# What does FlbD ask of an antibody?

An arginine projects from a helix of the flagellar protein FlbD, from Bacillaceae, and meets both chains of an antibody Fv. FlbD is the target here, and the Fv is the binder whose mutants are ranked. Every structure, and every gain, loss or tie, is a computational estimate, not a measurement.

Target: MMELTKLNGRPFVLNTTLIEQVEAAPDTTITLLNGNKIVVRESISEVMDLAERFYRRTWIPASRKGENA

Starting binder: VH: QVQLVQSGAEVKKPGASVKVSCKGSGYTFTIYLMHWVRQAPGQRLEWIGEIYPRLGYPRYNQKFKGRVTLTVDISASTAYMELSSLRSEDTAVYYCARHNLRSFTMEIWGQGTLVTVSS VL: DVVMTQSPLSLPVTPGEPASISCRSSQSLLRSSGINYLNWYLQKPGQSPQLLIYGASKRASGVPDRFSGSGSGTDFTLKISRVEAEDVGVYYCMQDFVLPYTFGQGTKVEIK

A model of the two together, with the target as the first chain:
């Protein structure tokens, strides 16, 4: 999960794992795995930063075995 | 409003155990990491560990591994920190802290729980 | 463990004047992504810590513009452009680059 901002300034939470593509056209447009598009205020680099933070902190693949905290 | 409310102060003898609770409200409990941090009198903050409630998967500061257990009760929106084999140097204020989906660091803090270990 | 070293440890300030706090880490906190895993917290007297800055330079929600963070790698700075009375307390830098996460010694800011 990551928090993003719609063009109207309203915050929303996106499931980070649903992101397929991020592009500027000219506003940052996120294409989801289901083909839906969301336009956000964050830049491409800001979306990538949030995705990195998510995957480093909260994402643990279901197939991980034998690893301890 | 997002809130973390911790259990009350405790006085323990050396060798005992303590279990501190942290109840979250006003948010979806399962998608936010819960951290535990302590502060001994006059000392710096010390990170104890973290738990991801969705998976129940804790990570510990190795300094405390073997003595600390982090757990969650999702139905009660409550995180727990249990510290065993208490020593006088474990006297501290213990905080829970929730991360944020922008910073991914400790942003919402509980009020703290004083644990006093004395003989 | 990554050692976080702050200076000064005590910082008396006059209201309206700038203040600066230094933090040095024993290893780089910069990942290849360009992200610095360095945060700043303020603990006001009798209160829980509060987040001021994350990622070395990004202000947390609700933090006034007078707070700014800078630096990269091993050397970081927190600046307060104009100190206000409500800014008193102990400031901590914190790294979340590797486990265990570690804090600096704290810098006590007080009005002189």
């Amino acid at each position: 999960m990551m928090e993003l901002t719609k063009l109207n300034g309203r915050p929303f939470v996106l499931n980070t794992t649903l992101i397929e593509q991020v592009e500027a056209a000219p506003d940052t447009t996120i294409t989801l795995l289901n083909g839906n598009k969301i336009v956000v205020r964050e830049s491409i680099s800001e979306v990538m930063d949030l995705a990195e933070r998510f995957y480093r902190r909260t994402w643990i693949p279901a197939s991980r075995k034998g690893e301890n905290a | 409003q997002v809130q973390l409310v911790q259990s009350g102060a405790e006085v323990k003898k050396p060798g005992a155990s303590v279990k501190v609770s942290c109840k979250g409200s006003g948010y979806t409990f399962t998608i936010y990491l819960m951290h535990w941090v302590r502060q001994a009198p006059g000392q710096r903050l010390e990170w104890i560990g973290e738990i991801y409630p969705r998976l129940g998967y804790p990570r510990y500061n190795q300094k405390f591994k073997g003595r600390v257990t982090l757990t969650v009760d999702i139905s009660a929106s409550t995180a727990y920190m249990e510290l065993s084999s208490l020593r006088s140097e474990d006297t501290a204020v213990y905080y829970c802290a929730r991360h944020n989906l922008r910073s991914f660091t400790m942003e919402i803090w509980g009020q703290g729980t004083l644990v006093t270990v004395s003989s | 463990d990554v050692v976080m070293t702050q200076s000064p440890l005590s910082l008396p300030v006059t209201p309206g004047e700038p203040a600066s706090i230094s933090c040095r880490s024993s290893q780089s906190l910069l990942r290849s992504s360009g992200i610095n895993y360095l945060n700043w917290y303020l603990q006001k007297p009798g209160q829980s810590p509060q987040l001021l800055i994350y990622g070395a330079s990004k202000r947390a929600s609700g933090v006034p513009d007078r707070f700014s963070g800078s630096g990269s790698g091993t050397d970081f700075t927190l600046k307060i452009s104009r100190v206000e009375a409500e800014d008193v307390g102990v400031y901590y830098c914190m790294q979340d680059f590797v486990l265990p996460y570690t804090f600096g010694q704290g810098t006590k800011v007080e009005i002189k």

HC and LC mark the binder's heavy and light chains, each numbered sequentially. The arginine above is target Arg57. Each mutant is made from and compared with the best design so far, called the template.

## LC Tyr101 to Arg

In what direction, if any, does LC Tyr101 to Arg move binding?

Prediction: Sharply downward. The tyrosine only grazes target Arg57, and the mutant cannot be placed reliably on FlbD. A second positive charge beside that arginine may be the trouble. The template stays.

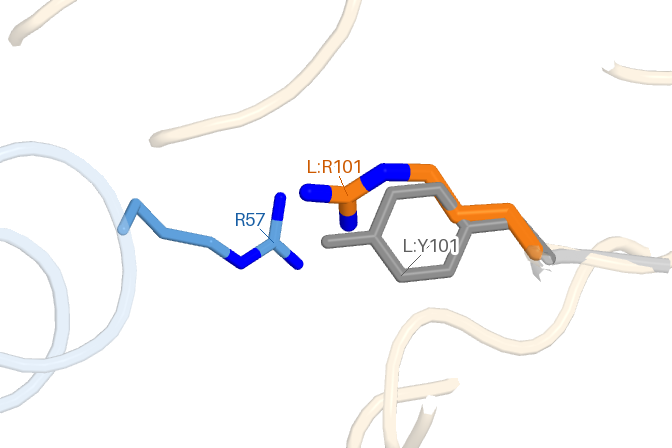
LC Tyr101 to Arg, overlaid on the template's pose, with the old side chain gray, the new one orange and target Arg57 blue. Dashes in these pictures mark polar contacts in a single prediction; only those that persist from model to model count as bonds in the text.

## LC Asp96 to Gly

Does binding get worse or better with LC Asp96 to Gly?

Prediction: Much worse, most likely. The aspartate rests against target Arg57 in a salt bridge. Glycine offers neither charge nor side chain, which may explain why no dependable pose emerges. Aspartate is kept.

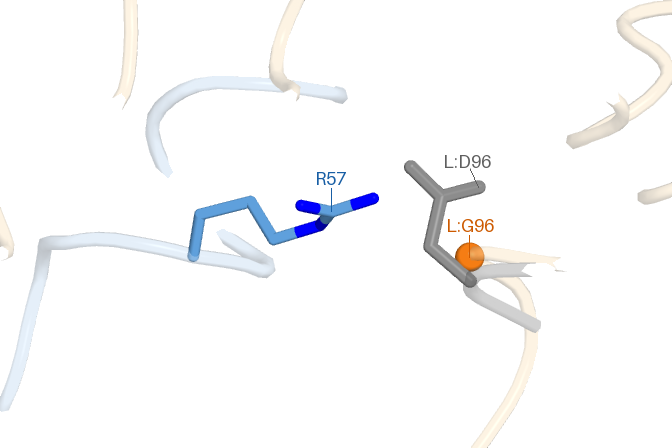
LC Asp96 to Gly, overlaid on the template's pose, with target Arg57.

## HC Arg102 to Tyr

Which binds more strongly, HC Arg102 to Tyr or the template?

Prediction: The template, by far. The arginine forms salt bridges with target Glu3 and Glu42 and a hydrogen bond with target Thr5. A neutral ring presumably cannot satisfy this acidic patch, and the mutant's placement is uncertain.

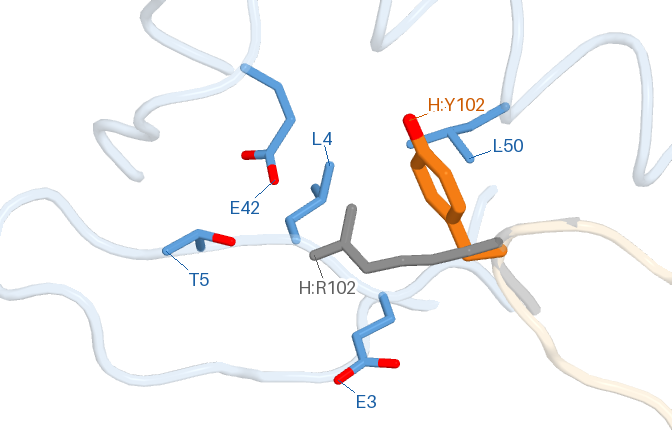
HC Arg102 to Tyr, with target Glu3, Thr5 and Glu42.

## HC Phe104 to His

Does HC Phe104 to His improve the fit at the interface?

Prediction: No, binding worsens greatly. The phenylalanine lies against target Arg53, Phe54 and Arg57, and its backbone hydrogen-bonds to the last. Smaller, more polar histidine probably suits this surface poorly. It yields no trustworthy pose and is dropped.

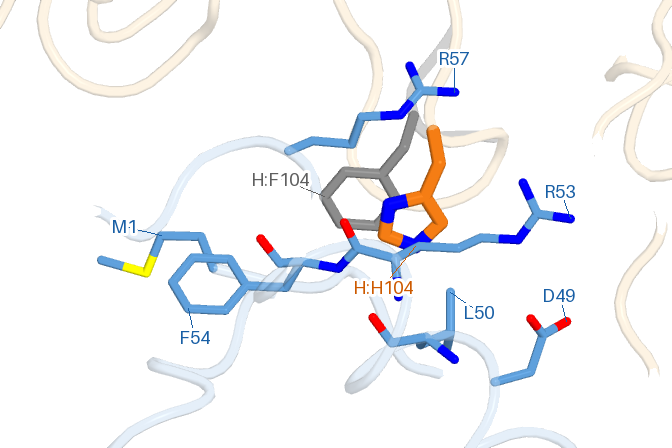
HC Phe104 to His, overlaid on the template's pose, with target Arg53, Phe54 and Arg57.

## LC Arg31 to Pro

Which way, if any, does LC Arg31 to Pro shift binding?

Prediction: Upward. The arginine presses against target Arg56, positive beside positive, while proline just brushes target Glu52. Relief of repulsion is a plausible cause, though other contacts shift too: HC Arg59 reaches target Arg56 and Arg57, and LC Lys58 loses its salt bridge to target Asp49. This mutant becomes the template.

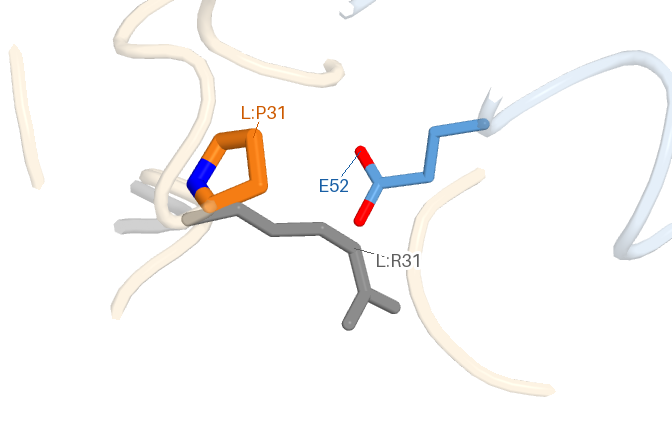
LC Arg31 to Pro, with the old binder overlaid on the new pose and target Glu52 drawn.

## HC Glu50 to Trp

Is binding better or worse with HC Glu50 to Trp?

Prediction: Far worse, most likely. The glutamate makes only glancing contact with target Arg57. Tryptophan removes a nearby negative charge and may crowd the site, but there is no reliable pose to confirm this. Glutamate stays.

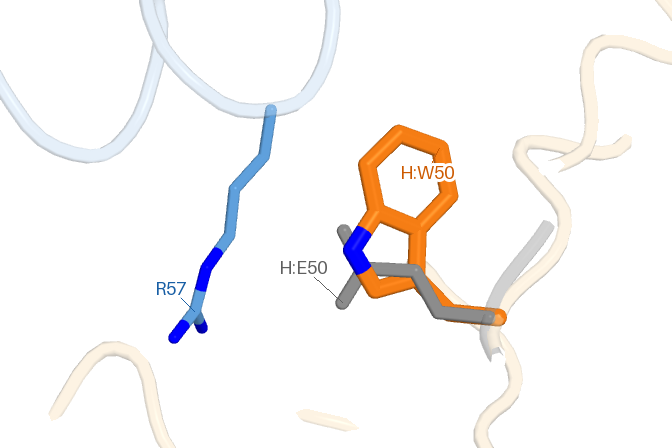
HC Glu50 to Trp, overlaid on the template's pose, with target Arg57.

## HC Leu33 to Asn

Rank HC Leu33 to Asn against the template: which binds more strongly?

Prediction: The mutant appears stronger. Leucine leans on target Arg57 and Thr58, whereas asparagine hydrogen-bonds to that arginine's backbone. The bond may help, as may new contacts from HC Phe104 to target Met2 and from LC Tyr37 to target Arg56. The edit is carried forward.

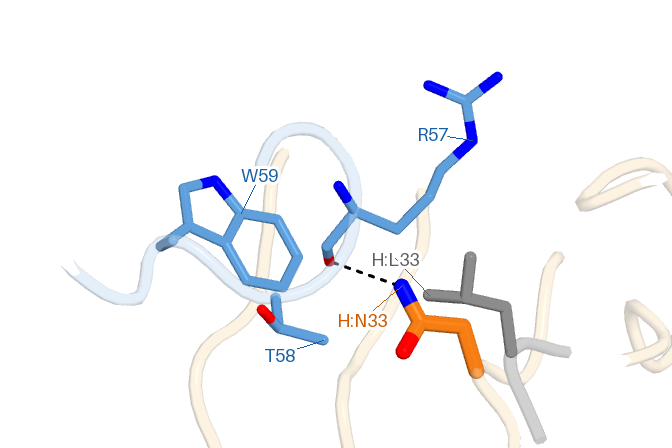
HC Leu33 to Asn, with target Arg57, Thr58 and Trp59.

## LC Pro31 to Arg

Does LC Pro31 to Arg improve complementarity?

Prediction: No, binding worsens. The restored arginine turns proline's faint contact with target Glu52 into a salt bridge, but again sits against target Arg56. That repulsion, along with contacts lost by LC Ser33 and LC Ile35, seems to outweigh the gain. The template keeps proline.

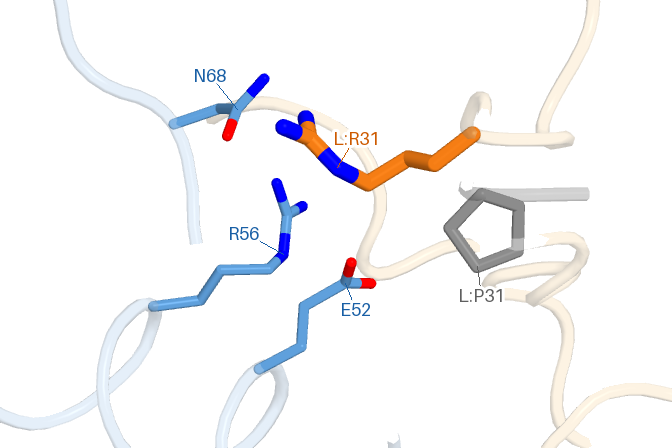
LC Pro31 to Arg, with target Glu52, Arg56 and Asn68.

## HC Phe104 to Leu

In what direction does HC Phe104 to Leu take binding?

Prediction: Steeply downward. In this template the ring nestles among target Met2, Leu50, Arg53 and Phe54. Leucine gives no convincing pose, suggesting that a large, flat shape matters as well as hydrophobicity. Phenylalanine is retained.

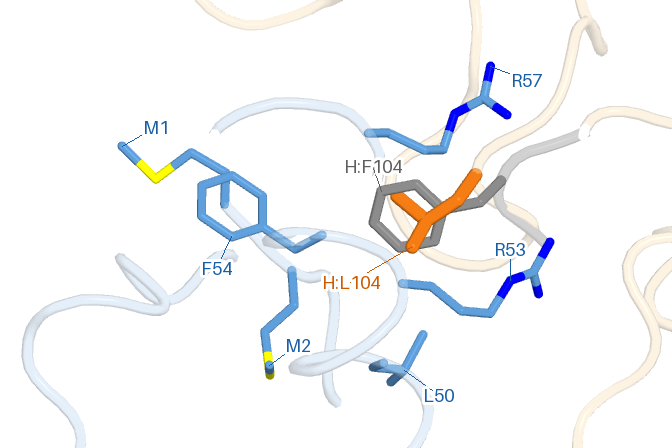
HC Phe104 to Leu, with target Met2, Leu50, Arg53 and Phe54.

## HC Tyr57 to Ile, HC His99 to Tyr and LC Tyr101 to Lys

Do HC Tyr57 to Ile, HC His99 to Tyr and LC Tyr101 to Lys together make binding worse or better?

Prediction: Much worse, most likely. Neither HC residue contacts the target consistently in the template, while LC Tyr101 hydrogen-bonds to target Arg57. Lysine there echoes the earlier arginine's unfavorable charge, but no edit can be blamed alone. The mutant has no settled placement and is set aside.

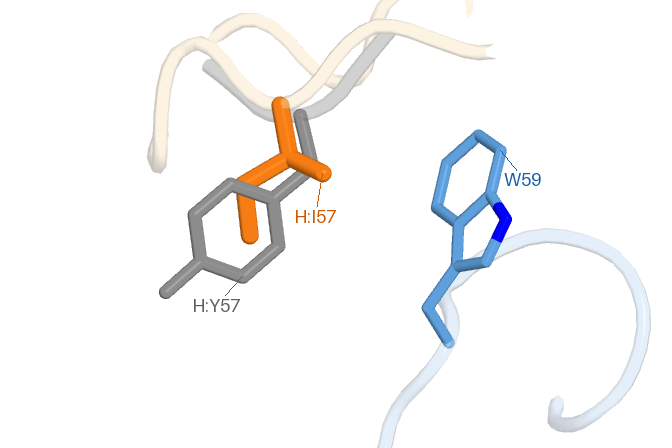
HC Tyr57 to Ile, overlaid on the template's pose, with target Trp59.

## HC Glu50 to Asp, HC Arg102 to Asn and LC Tyr37 to Phe

How does the mutant with HC Glu50 to Asp, HC Arg102 to Asn and LC Tyr37 to Phe rank against the template?

Prediction: The template binds far more strongly. The edits shorten an acid at the edge of target Arg57, remove the charge paired with target Glu3 and Glu42, and delete the hydroxyl bonded to target Glu52 and Arg56. Any could contribute, and the mutant's own contacts are too uncertain to read.

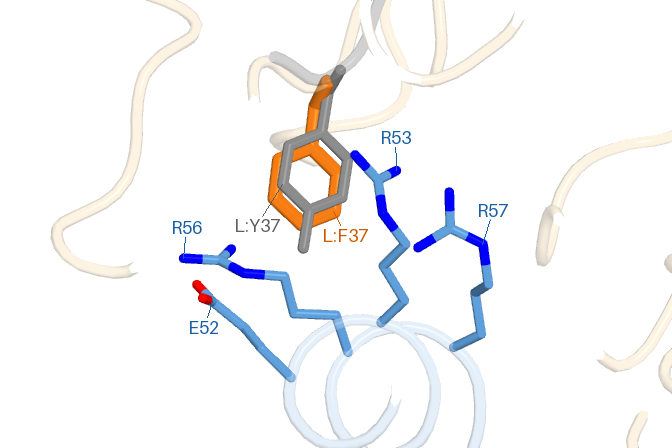
LC Tyr37 to Phe, with target Glu52, Arg53 and Arg56.

## HC Asn33 to Phe, HC His99 to Glu and LC Pro31 to Arg

Do HC Asn33 to Phe, HC His99 to Glu and LC Pro31 to Arg improve the fit?

Prediction: Yes, binding improves. HC Phe33 lies against target Arg57, giving up asparagine's bond to its backbone. HC Glu99 forms a salt bridge with the same arginine, where histidine has no lasting contact, and HC Glu50 gains one too. LC Arg31 trades proline's light touch on target Glu52 for contact with target Asn68, though it is again near target Arg56.

Surrounding target Arg57 with acids and a ring plausibly helps, but this mutant cannot apportion the credit. All three edits enter the template.

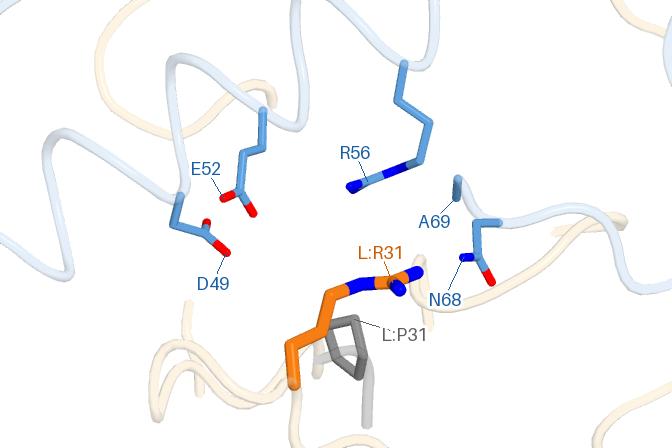
LC Pro31 to Arg, with target Glu52, Arg56 and Asn68.

## LC Tyr101 to Leu

In what direction, if any, does LC Tyr101 to Leu move binding?

Prediction: None to speak of. Tyrosine now rests on target Ala69, which leucine scarcely reaches, and LC Arg31 gains a hydrogen bond to target Asn68. The ring seems dispensable in this template, at least when its replacement is uncharged. The template is unchanged.

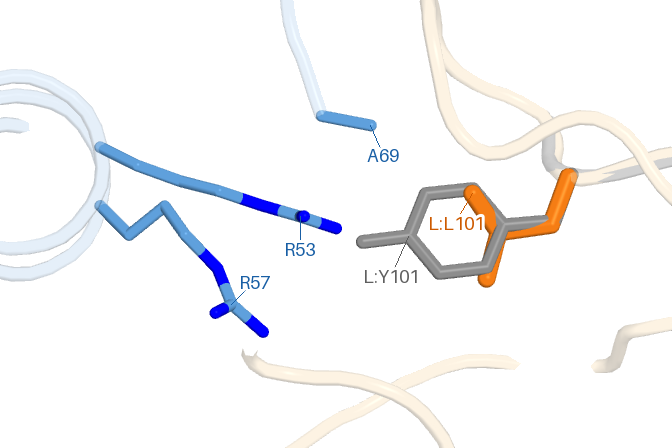
LC Tyr101 to Leu, with target Arg53, Arg57 and Ala69.

## HC Tyr52 to His

Does binding get worse or better with HC Tyr52 to His?

Prediction: Far worse, most likely. Tyrosine covers target Phe54 and Thr58, while histidine keeps no stable contact, perhaps because it is too small and polar. HC Arg59 also loses contacts, including a salt bridge to target Glu67. Tyrosine stays.

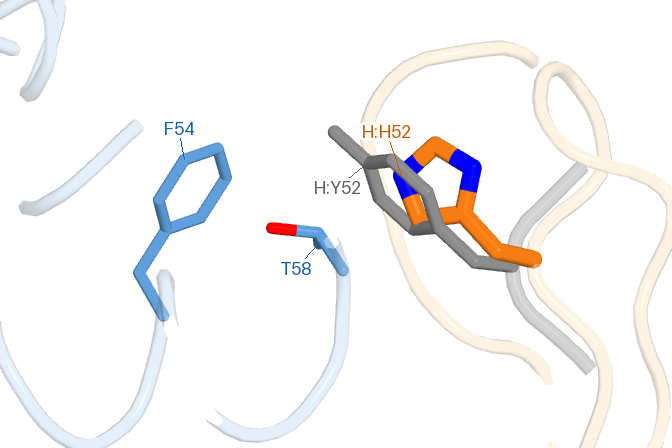
HC Tyr52 to His, with target Phe54 and Thr58.

## HC Glu99 to Thr

Which binds more strongly, HC Glu99 to Thr or the template?

Prediction: The template, by a wide margin. The salt bridge to target Arg57 gives way to a faint touch, and a new hydrogen bond from HC His35 to that arginine apparently cannot compensate. This single edit supports a real role for the glutamate's charge and reach.

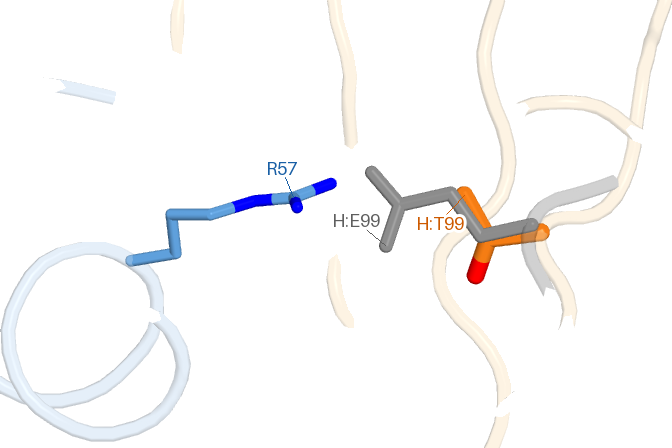
HC Glu99 to Thr, with target Arg57.

## LC Asp96 to Tyr

Does LC Asp96 to Tyr improve complementarity?

Prediction: No, binding worsens greatly. The aspartate now pairs with target Arg53. Tyrosine lies against that arginine and bonds to it through its own backbone, but the salt bridge disappears, as do HC contacts with target Ser63. As with glycine, the missing charge is a likely cause. The edit is dropped.

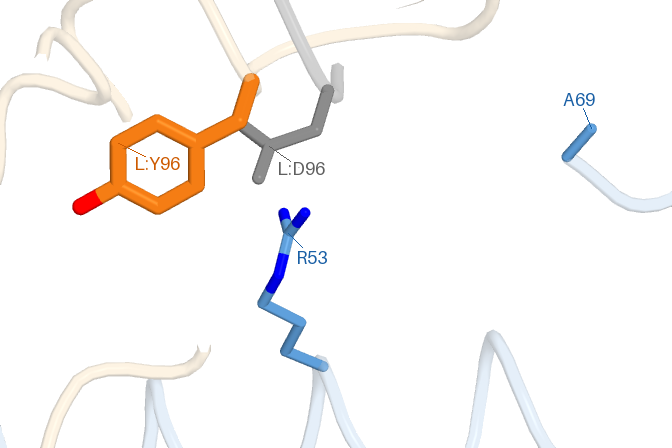
LC Asp96 to Tyr, with target Arg53 and Ala69.

## HC Glu50 to Asp

Which way, if any, does HC Glu50 to Asp alone move binding?

Prediction: It stays about level. The shorter acid loses the salt bridge to target Arg57, while HC Phe104 gains contact with that residue. The contacts do not fully explain the tie, though HC Glu99 may supply enough countercharge. The template stands.

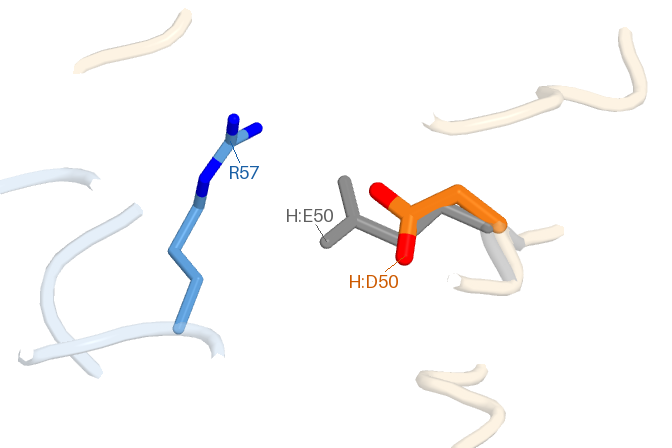
HC Glu50 to Asp, with target Arg57.

## Which design ranks highest?

The best is the mutant made by HC Asn33 to Phe, HC His99 to Glu and LC Pro31 to Arg.

Its sequence: VH: QVQLVQSGAEVKKPGASVKVSCKGSGYTFTIYFMHWVRQAPGQRLEWIGEIYPRLGYPRYNQKFKGRVTLTVDISASTAYMELSSLRSEDTAVYYCARENLRSFTMEIWGQGTLVTVSS VL: DVVMTQSPLSLPVTPGEPASISCRSSQSLLRSSGINYLNWYLQKPGQSPQLLIYGASKRASGVPDRFSGSGSGTDFTLKISRVEAEDVGVYYCMQDFVLPYTFGQGTKVEIK

With LC Arg31 restored, it differs from the start only by HC Leu33 to Phe and HC His99 to Glu. It is predicted to bind far better than the start, and its interface is modelled with moderate confidence.

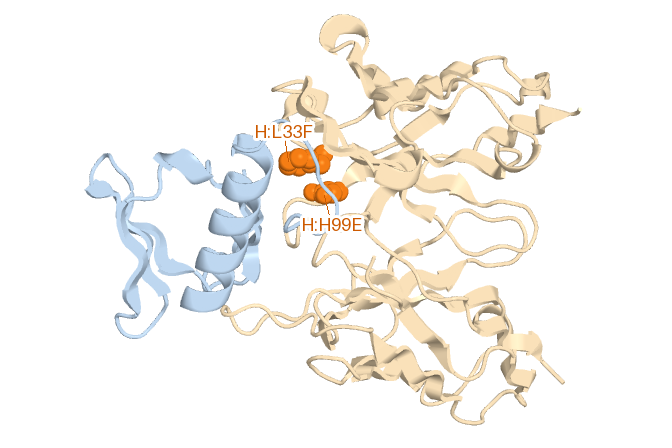
The whole final complex, with the target pale blue, the binder pale orange and the side chains that differ from the start as orange spheres.

## What does this target want from a binder?

The predictions favor acids facing the helix's arginines: HC Glu99 for target Arg57 and LC Asp96 for target Arg53. At target Glu3 and Glu42 they favor the opposite charge, supplied by HC Arg102. Around target Phe54 they prefer large aromatic rings, HC Tyr52 and HC Phe104. HC Phe33 adds a ring beside target Arg57, though its separate worth is untested.

There is some latitude, since the best design tolerates aspartate at HC 50 or leucine at LC 101. At LC 31, near target Arg56, proline outranks arginine when tested alone, although the best design carries arginine.

The predictions argue against positive charge at LC 101, tryptophan's bulk at HC 50, smaller side chains at HC 52 or HC 104, and loss of charge at HC 99, HC 102 or LC 96.